Q: How does a nanobody grip a surface that mixes greasy side chains with exposed backbone, where any polar group it buries needs a new partner in place of water? That is the problem posed by this site on 3-hydroxymyristoyl/3-hydroxydecanoyl-(acyl carrier protein) dehydratase from Desulfobacter.

The target sequence is: MTPSVEMADRSGPGYEVSKISMTEASIITARTIFAPESPWFDGHFPDNPIVPGIAQMSMIFDLMQRTMGPGVKLEGFKRVRFKQLIRPNTPISVLIKPAKKTPNRFEYQLTADQKVVCTGFIDIRIGQTVRPPEQGNRM

The starting nanobody is: QVQLVESGGGLVQAGGSLRLSCAASGITVRSVNMAWYRQDPGKQRALVARILLGPLTLYDDSVKGRFTISRDNAKNTVHLQMNSLKPEDTAVYYCNAWRVSTGQDYWGQGTQVTVSS

Co-folded model of the target and the binder:
Amino acid sequence: MTPSVEMADRSGPGYEVSKISMTEASIITARTIFAPESPWFDGHFPDNPIVPGIAQMSMIFDLMQRTMGPGVKLEGFKRVRFKQLIRPNTPISVLIKPAKKTPNRFEYQLTADQKVVCTGFIDIRIGQTVRPPEQGNRM
Amino acid sequence: QVQLVESGGGLVQAGGSLRLSCAASGITVRSVNMAWYRQDPGKQRALVARILLGPLTLYDDSVKGRFTISRDNAKNTVHLQMNSLKPEDTAVYYCNAWRVSTGQDYWGQGTQVTVSS
Repeated sequence: MTPSVEMADRSGPGYEVSKISMTEASIITARTIFAPESPWFDGHFPDNPIVPGIAQMSMIFDLMQRTMGPGVKLEGFKRVRFKQLIRPNTPISVLIKPAKKTPNRFEYQLTADQKVVCTGFIDIRIGQTVRPPEQGNRM
Repeated sequence: QVQLVESGGGLVQAGGSLRLSCAASGITVRSVNMAWYRQDPGKQRALVARILLGPLTLYDDSVKGRFTISRDNAKNTVHLQMNSLKPEDTAVYYCNAWRVSTGQDYWGQGTQVTVSS
């Protein structure tokens, strides 16, 4: 299994991820970009490629899995608002932070060109993972 | 070189308690996500509890209210307090560390927990 990198062969997530981190307050930040070749644009739309809302939501969950580790499952999304369209090659800044007083809920915001383009909440739970015991102890 | 060493397992009667410890070296438990997994014979590993950077914790539904994961930064250790133990909790328990910046995880060798009826 290769790490998540630019997916020229269409087997990856369909976007590049950089500068992914988590703070001591459990705040997740990342930068992402959808290349024009991304399969997310297949049929969406002819001569008018726009990052689908479902791709944005899929990306948020992917970033949470990458930062929290294996075993994180999606419970659902709440109050998702798509404020601006996102076109190919547009750098996206992602901010995800714990929601106050709601366990396992995170608030997220996507920013492009210094404008908020998407907001919402994501609920997660933990579950079963399939990880071999040897990977992390062999350097 | 990262090493995680679990301790505190053993045999206990149902209703009893155990406290598992995971001593880390070569990595700072404050700077990574830590977790406990369990493995039953012939089964895949299952995430039991995870403590993220900061105080945020996540638990499998079957252990909520009974198990508590915690971090001791001064001793560079992570603990799993296991209360109200049931025979179904019998498994090998593994400590895991997940480094966000690299996506790399690290595993201990495991400690056996056996809960008798």

A: Every structure and binding outcome here is computed, and none is measured. Numbering runs sequentially along each chain, without an antibody scheme. Each mutant is built on and compared with the current lead, initially the starting nanobody.

Q: The binder's G54, in CDR2, makes a backbone hydrogen bond with the target's E24. Will G54->S let the binder engage more strongly?

A: No, less strongly, by prediction. Serine keeps that bond and meets the target's A25, but the binder's L58 loses the target's I124. The loop may need glycine's conformational freedom.

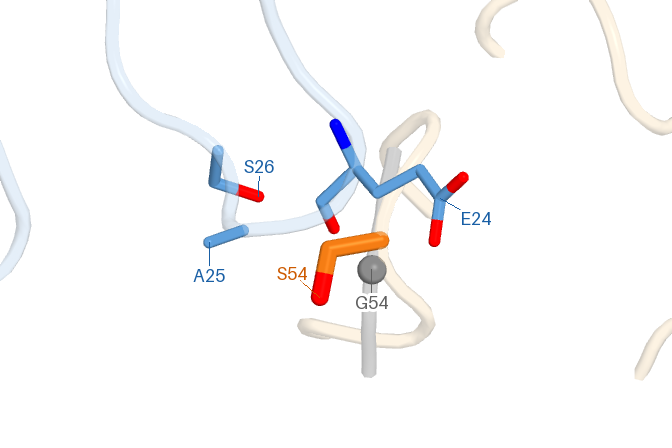
G54->S near the target's E24, A25 and S26, with the old side chain gray, the new one orange and target residues blue. These views use one predicted model apiece and draw its polar contacts as dashes; a bond that most other predictions lack is treated as absent in the text.

Q: Next door, L53 rests against the target's M22 and T23, and its backbone hydrogen-bonds to S26. True or false: the L53->G mutant binds less tightly than the current lead.

A: True, it is predicted to bind far less tightly. No reliable bound arrangement emerges. Removing the side chain probably takes away both the packing and support for the loop.

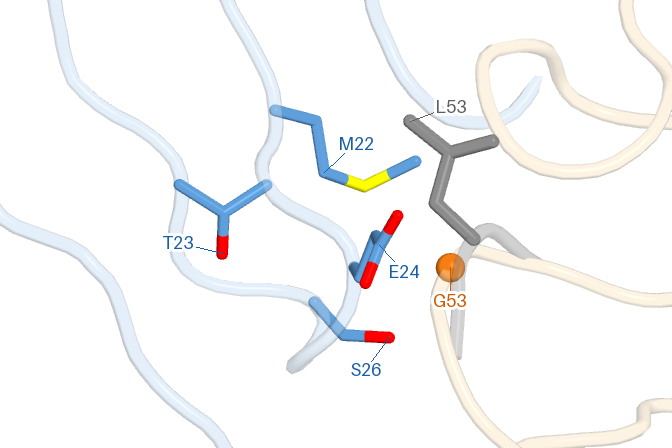
L53->G near the target's M22, T23, E24 and S26.

Q: D105, in CDR3, only grazes the target's Q135. Does the D105->Q mutant outperform the current lead at binding?

A: No, it underperforms in the prediction. Glutamine reaches the target's P70 and P133, and the binder's framework gains contacts with T129 and V130. However, it gives up others with the target's G71, I124 and I126, apparently a poor trade.

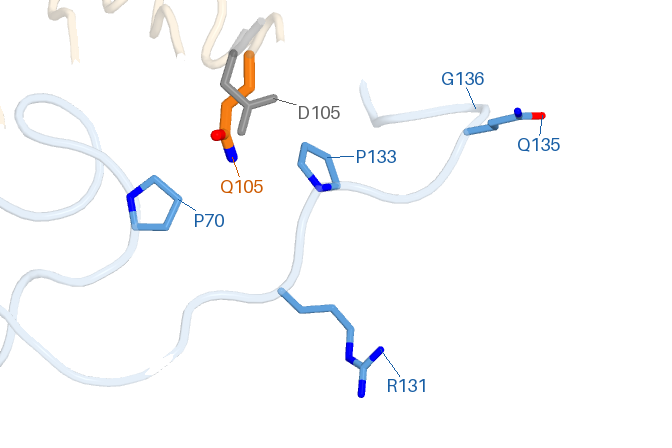
D105->Q near the target's P70, P133 and Q135.

Q: R50, in CDR2, hydrogen-bonds to the backbone of the target's M68 and P70 and lies against M68 and G69. Will R50->Q strengthen engagement?

A: No, predicted binding is about as strong. Glutamine keeps its bond and packing with M68, while the binder shifts and loses its hydrogen bonds to P70. Those bonds seem dispensable. The current lead stays.

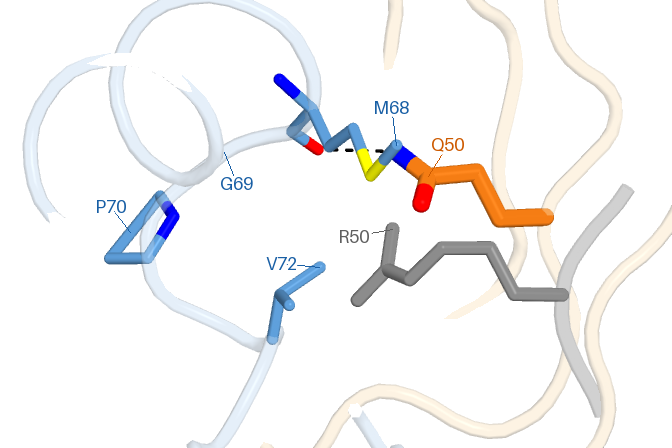
R50->Q near the target's M68, G69 and P70.

Q: W98, in CDR3, covers the target's R66, G69 and P70 and hydrogen-bonds to the R66 backbone. True or false: W98->Y loosens binding.

A: False; predicted binding is roughly equal. Tyrosine retains the bond and lies over M68, G69 and P70, so another aromatic ring appears to serve. Tryptophan stays.

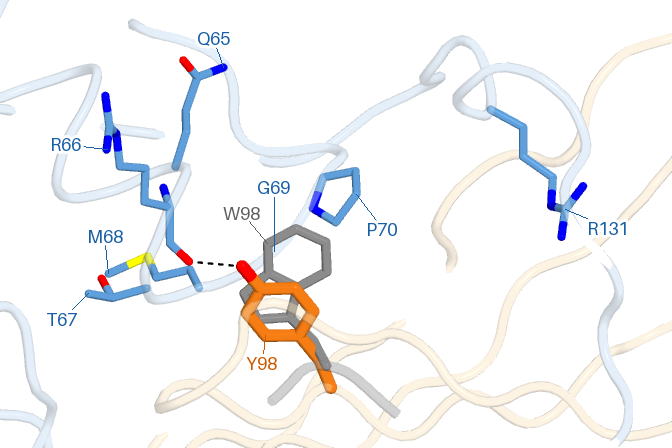
W98->Y near the target's R66, M68, G69 and P70.

Q: Back at R50, which bonds to the target's M68 and P70, does R50->K outperform the current lead?

A: Yes, it is predicted to outperform, and becomes the current lead. Lysine keeps only the hydrogen bond to the M68 backbone. A compact charged tip may suit that carbonyl better than arginine's broad group or glutamine's neutral amide, though the contacts alone don't explain the gain.

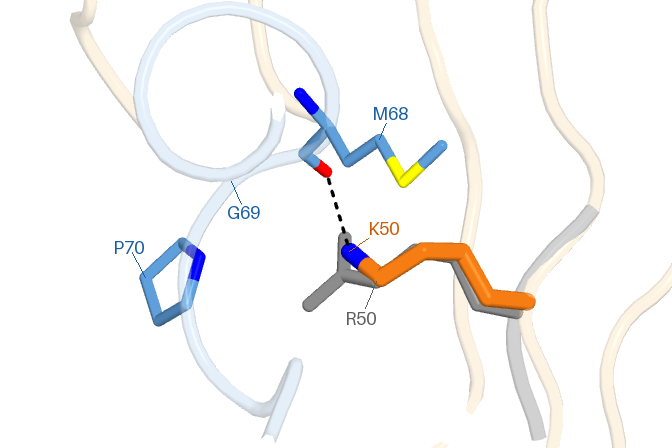
R50->K near the target's M68, G69 and P70.

Q: L53 still touches the target's M22 and T23 and bonds to S26 through its backbone. Will L53->D give stronger engagement?

A: No, the prediction is far weaker, with no convincing complex. Aspartate offers little hydrocarbon to M22 and brings negative charge near the target's E24, and either could hurt.

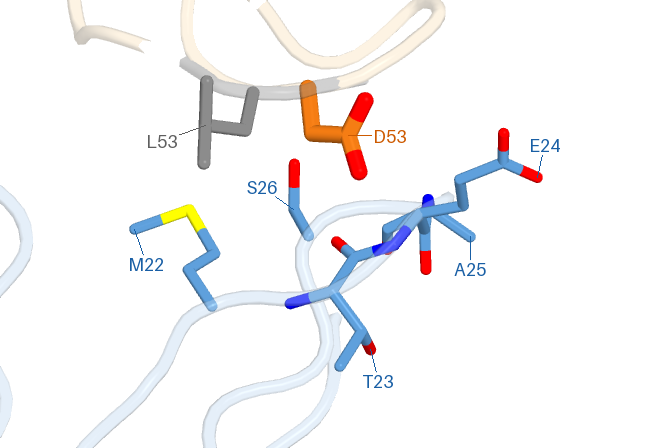
L53->D near the target's M22, T23, E24 and S26.

Q: True or false: replacing that same leucine with the opposite charge, L53->K, weakens binding.

A: False; computed binding is roughly equal. Lysine keeps a backbone bond to S26 but loses the packing on M22 and T23. The binder's P55 meets the target's A25, while G54 releases E24. These changes may offset one another, and leucine stays.

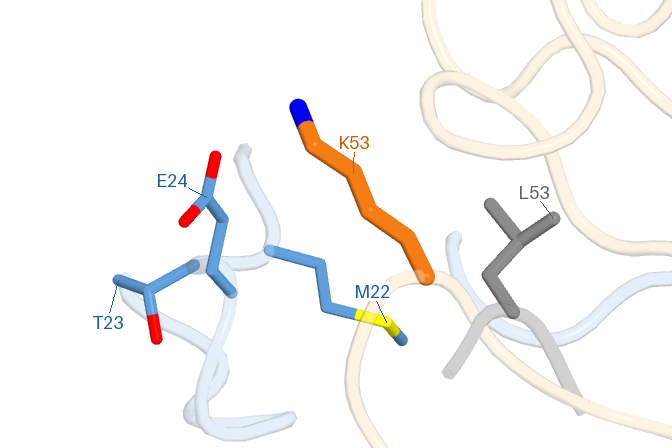
L53->K near the target's M22, T23 and E24.

Q: W98 now spans the target's M68, G69 and P70, still bonded to R66. Does W98->Q outperform the current lead?

A: No, it underperforms badly in the prediction, and no dependable docking results. Glutamine can donate a hydrogen bond but lacks the flat face shared by tryptophan and tyrosine, which suggests that the ring is what matters.

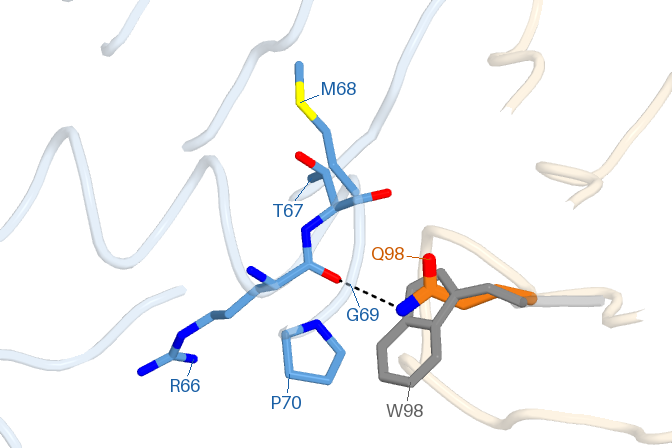
W98->Q near the target's R66, M68, G69 and P70.

Q: S101, in CDR3, has no lasting contact with the target. Will S101->N make the binder engage more strongly?

A: No, about as strongly, by prediction. Asparagine merely brushes the target's I20, probably too peripheral a touch to matter. Serine stays.

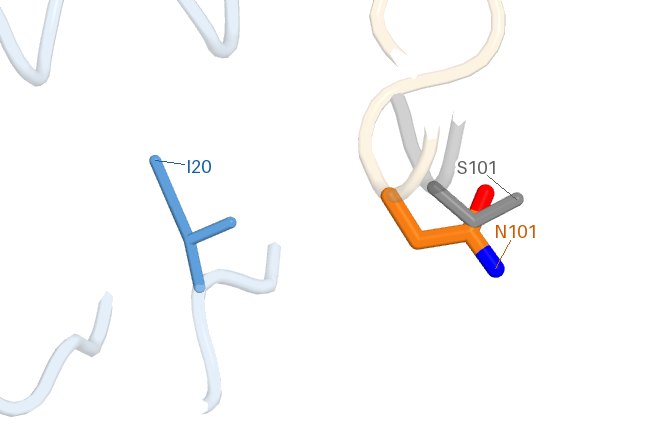
S101->N near the target's I20.

Q: L56, in CDR2, leans on the target's S26, P98 and F106. True or false: the L56->T mutant binds less tightly.

A: False; it is predicted to bind more tightly and becomes the current lead. Threonine still touches F106 and hydrogen-bonds to S26 through both side chain and backbone. Nearby, the binder's P55 meets A25 and G54 loses its bond to E24. Giving the target's serine a polar partner plausibly accounts for the gain.

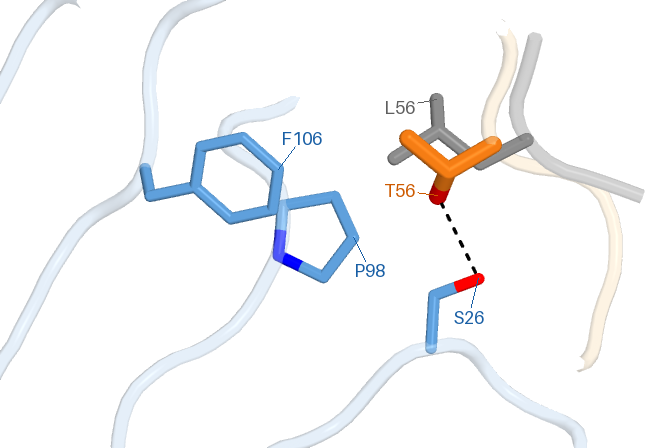
L56->T near the target's S26, P98 and F106.

Q: L52, also in CDR2, nestles among the target's M22, S26 and M68. Does L52->F outperform the current lead?

A: No, it is predicted to underperform. Phenylalanine keeps both methionines but loses S26. A rigid ring probably fits this space less well than branched leucine.

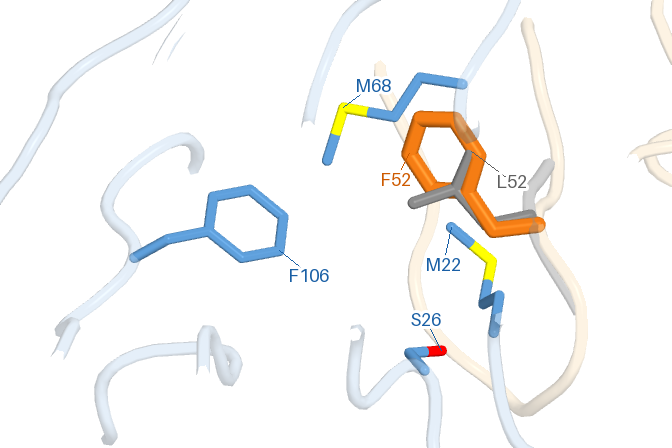
L52->F near the target's M22, S26, M68 and F106.

Q: G54 now only skims the target from T23 to S26. Will G54->F strengthen engagement?

A: No, predicted engagement is far weaker. The new residue makes a backbone bond with A25, and minor contacts appear elsewhere, but the binder's R30 stops packing against E24. The contacts hardly explain so large a drop. Together with the serine result, it suggests that this loop tolerates a side chain here poorly.

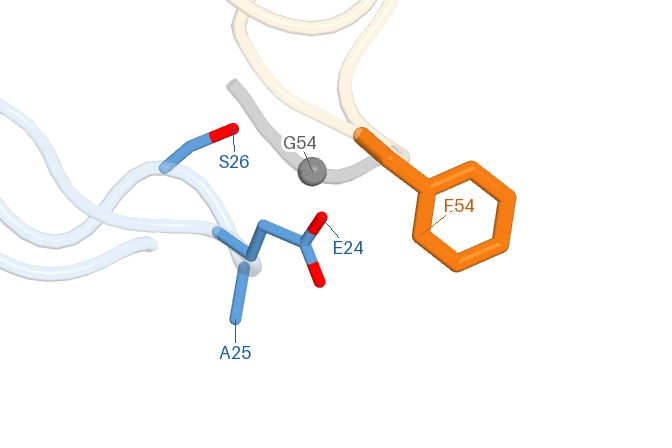
G54->F near the target's E24, A25 and S26.

Q: Y59, at the end of CDR2, lies just within reach of the target's N104 and I126. True or false: Y59->R loosens binding.

A: False; modelled binding is roughly equal. Arginine is just as marginal, and its neighbours' added packing on the target's P98 and F106 brings no evident benefit. Tyrosine stays.

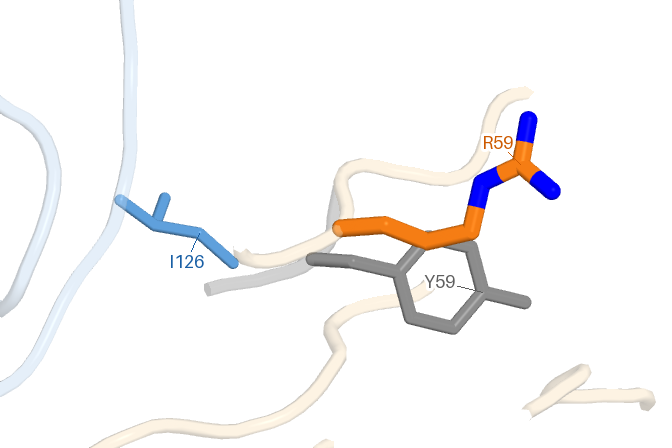
Y59->R near the target's I126.

Q: With T56 now in place, L53 still contacts the target's M22, T23 and S26. Does L53->K outperform this current lead?

A: Yes, it is predicted to outperform, and takes over as the current lead. This time lysine lies along M22, T23 and E24, hydrogen-bonds to the M22 backbone and preserves the backbone bonds to S26. The binder's L52 also reaches F106. The same substitution is neutral alongside L56, so T56 may position the loop to let lysine use both its hydrocarbon stem and its amine.

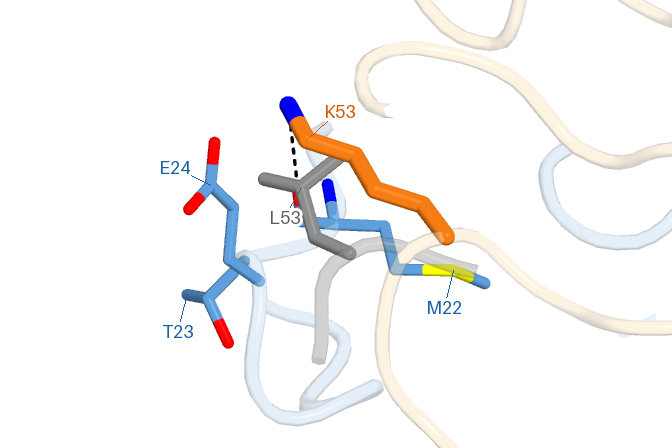
L53->K near the target's M22, T23 and E24.

Q: N33, in CDR1, hydrogen-bonds to the backbone of the target's T67 and M68. Will N33->Q let the binder engage more strongly?

A: No, far less strongly, by prediction. Glutamine keeps the T67 bond and touches M22 but loses the M68 bond. The extra methylene probably pushes the amide out of register.

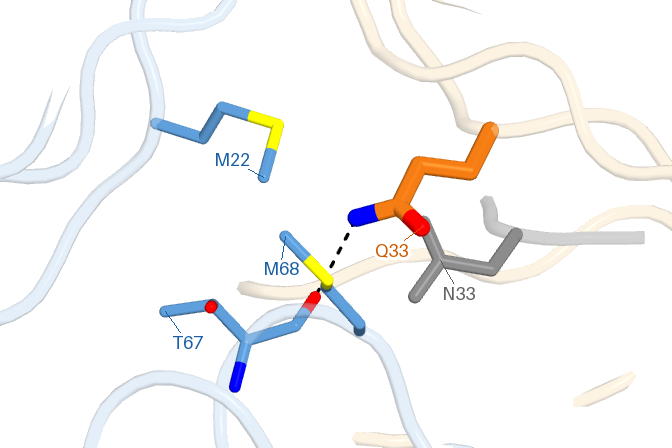
N33->Q near the target's M22, T67 and M68.

Q: Which design comes out best overall?

A: The one carrying R50->K, L56->T and L53->K. Its modelled interface is confident, and it is predicted to bind far better than the start.

Its sequence is: QVQLVESGGGLVQAGGSLRLSCAASGITVRSVNMAWYRQDPGKQRALVAKILKGPTTLYDDSVKGRFTISRDNAKNTVHLQMNSLKPEDTAVYYCNAWRVSTGQDYWGQGTQVTVSS

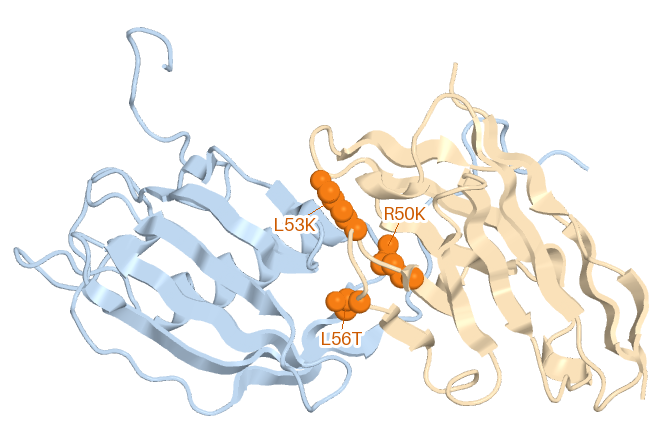
The whole final complex, with the target pale blue, the binder pale orange and side chains that differ from the start as orange spheres.

Q: What does this target want from a binder?

A: The predictions favor well-placed hydrogen-bond donors surrounded by fitted packing. The target's backbone at T67 and M68 suits the binder's short N33 amide and K50 amine, while its G69 and P70 call for an aromatic ring at binder position 98.

Around the target's M22 to S26, they favor leucine at binder position 52, a long side chain at 53, glycine at 54 and threonine at 56, with lysine preferred at 53 once that threonine is present. The binder's R30 pairs with the target's E24, and L47 and L58 cover I126, although no substitution tests those roles.

The predictions disfavor glycine or aspartate at binder position 53, serine or phenylalanine at 54, phenylalanine at 52, and glutamine at 33, 98 or 105. The peripheral substitutions at 59 and 101 change little, and extra contacts alone are no guarantee of tighter predicted binding.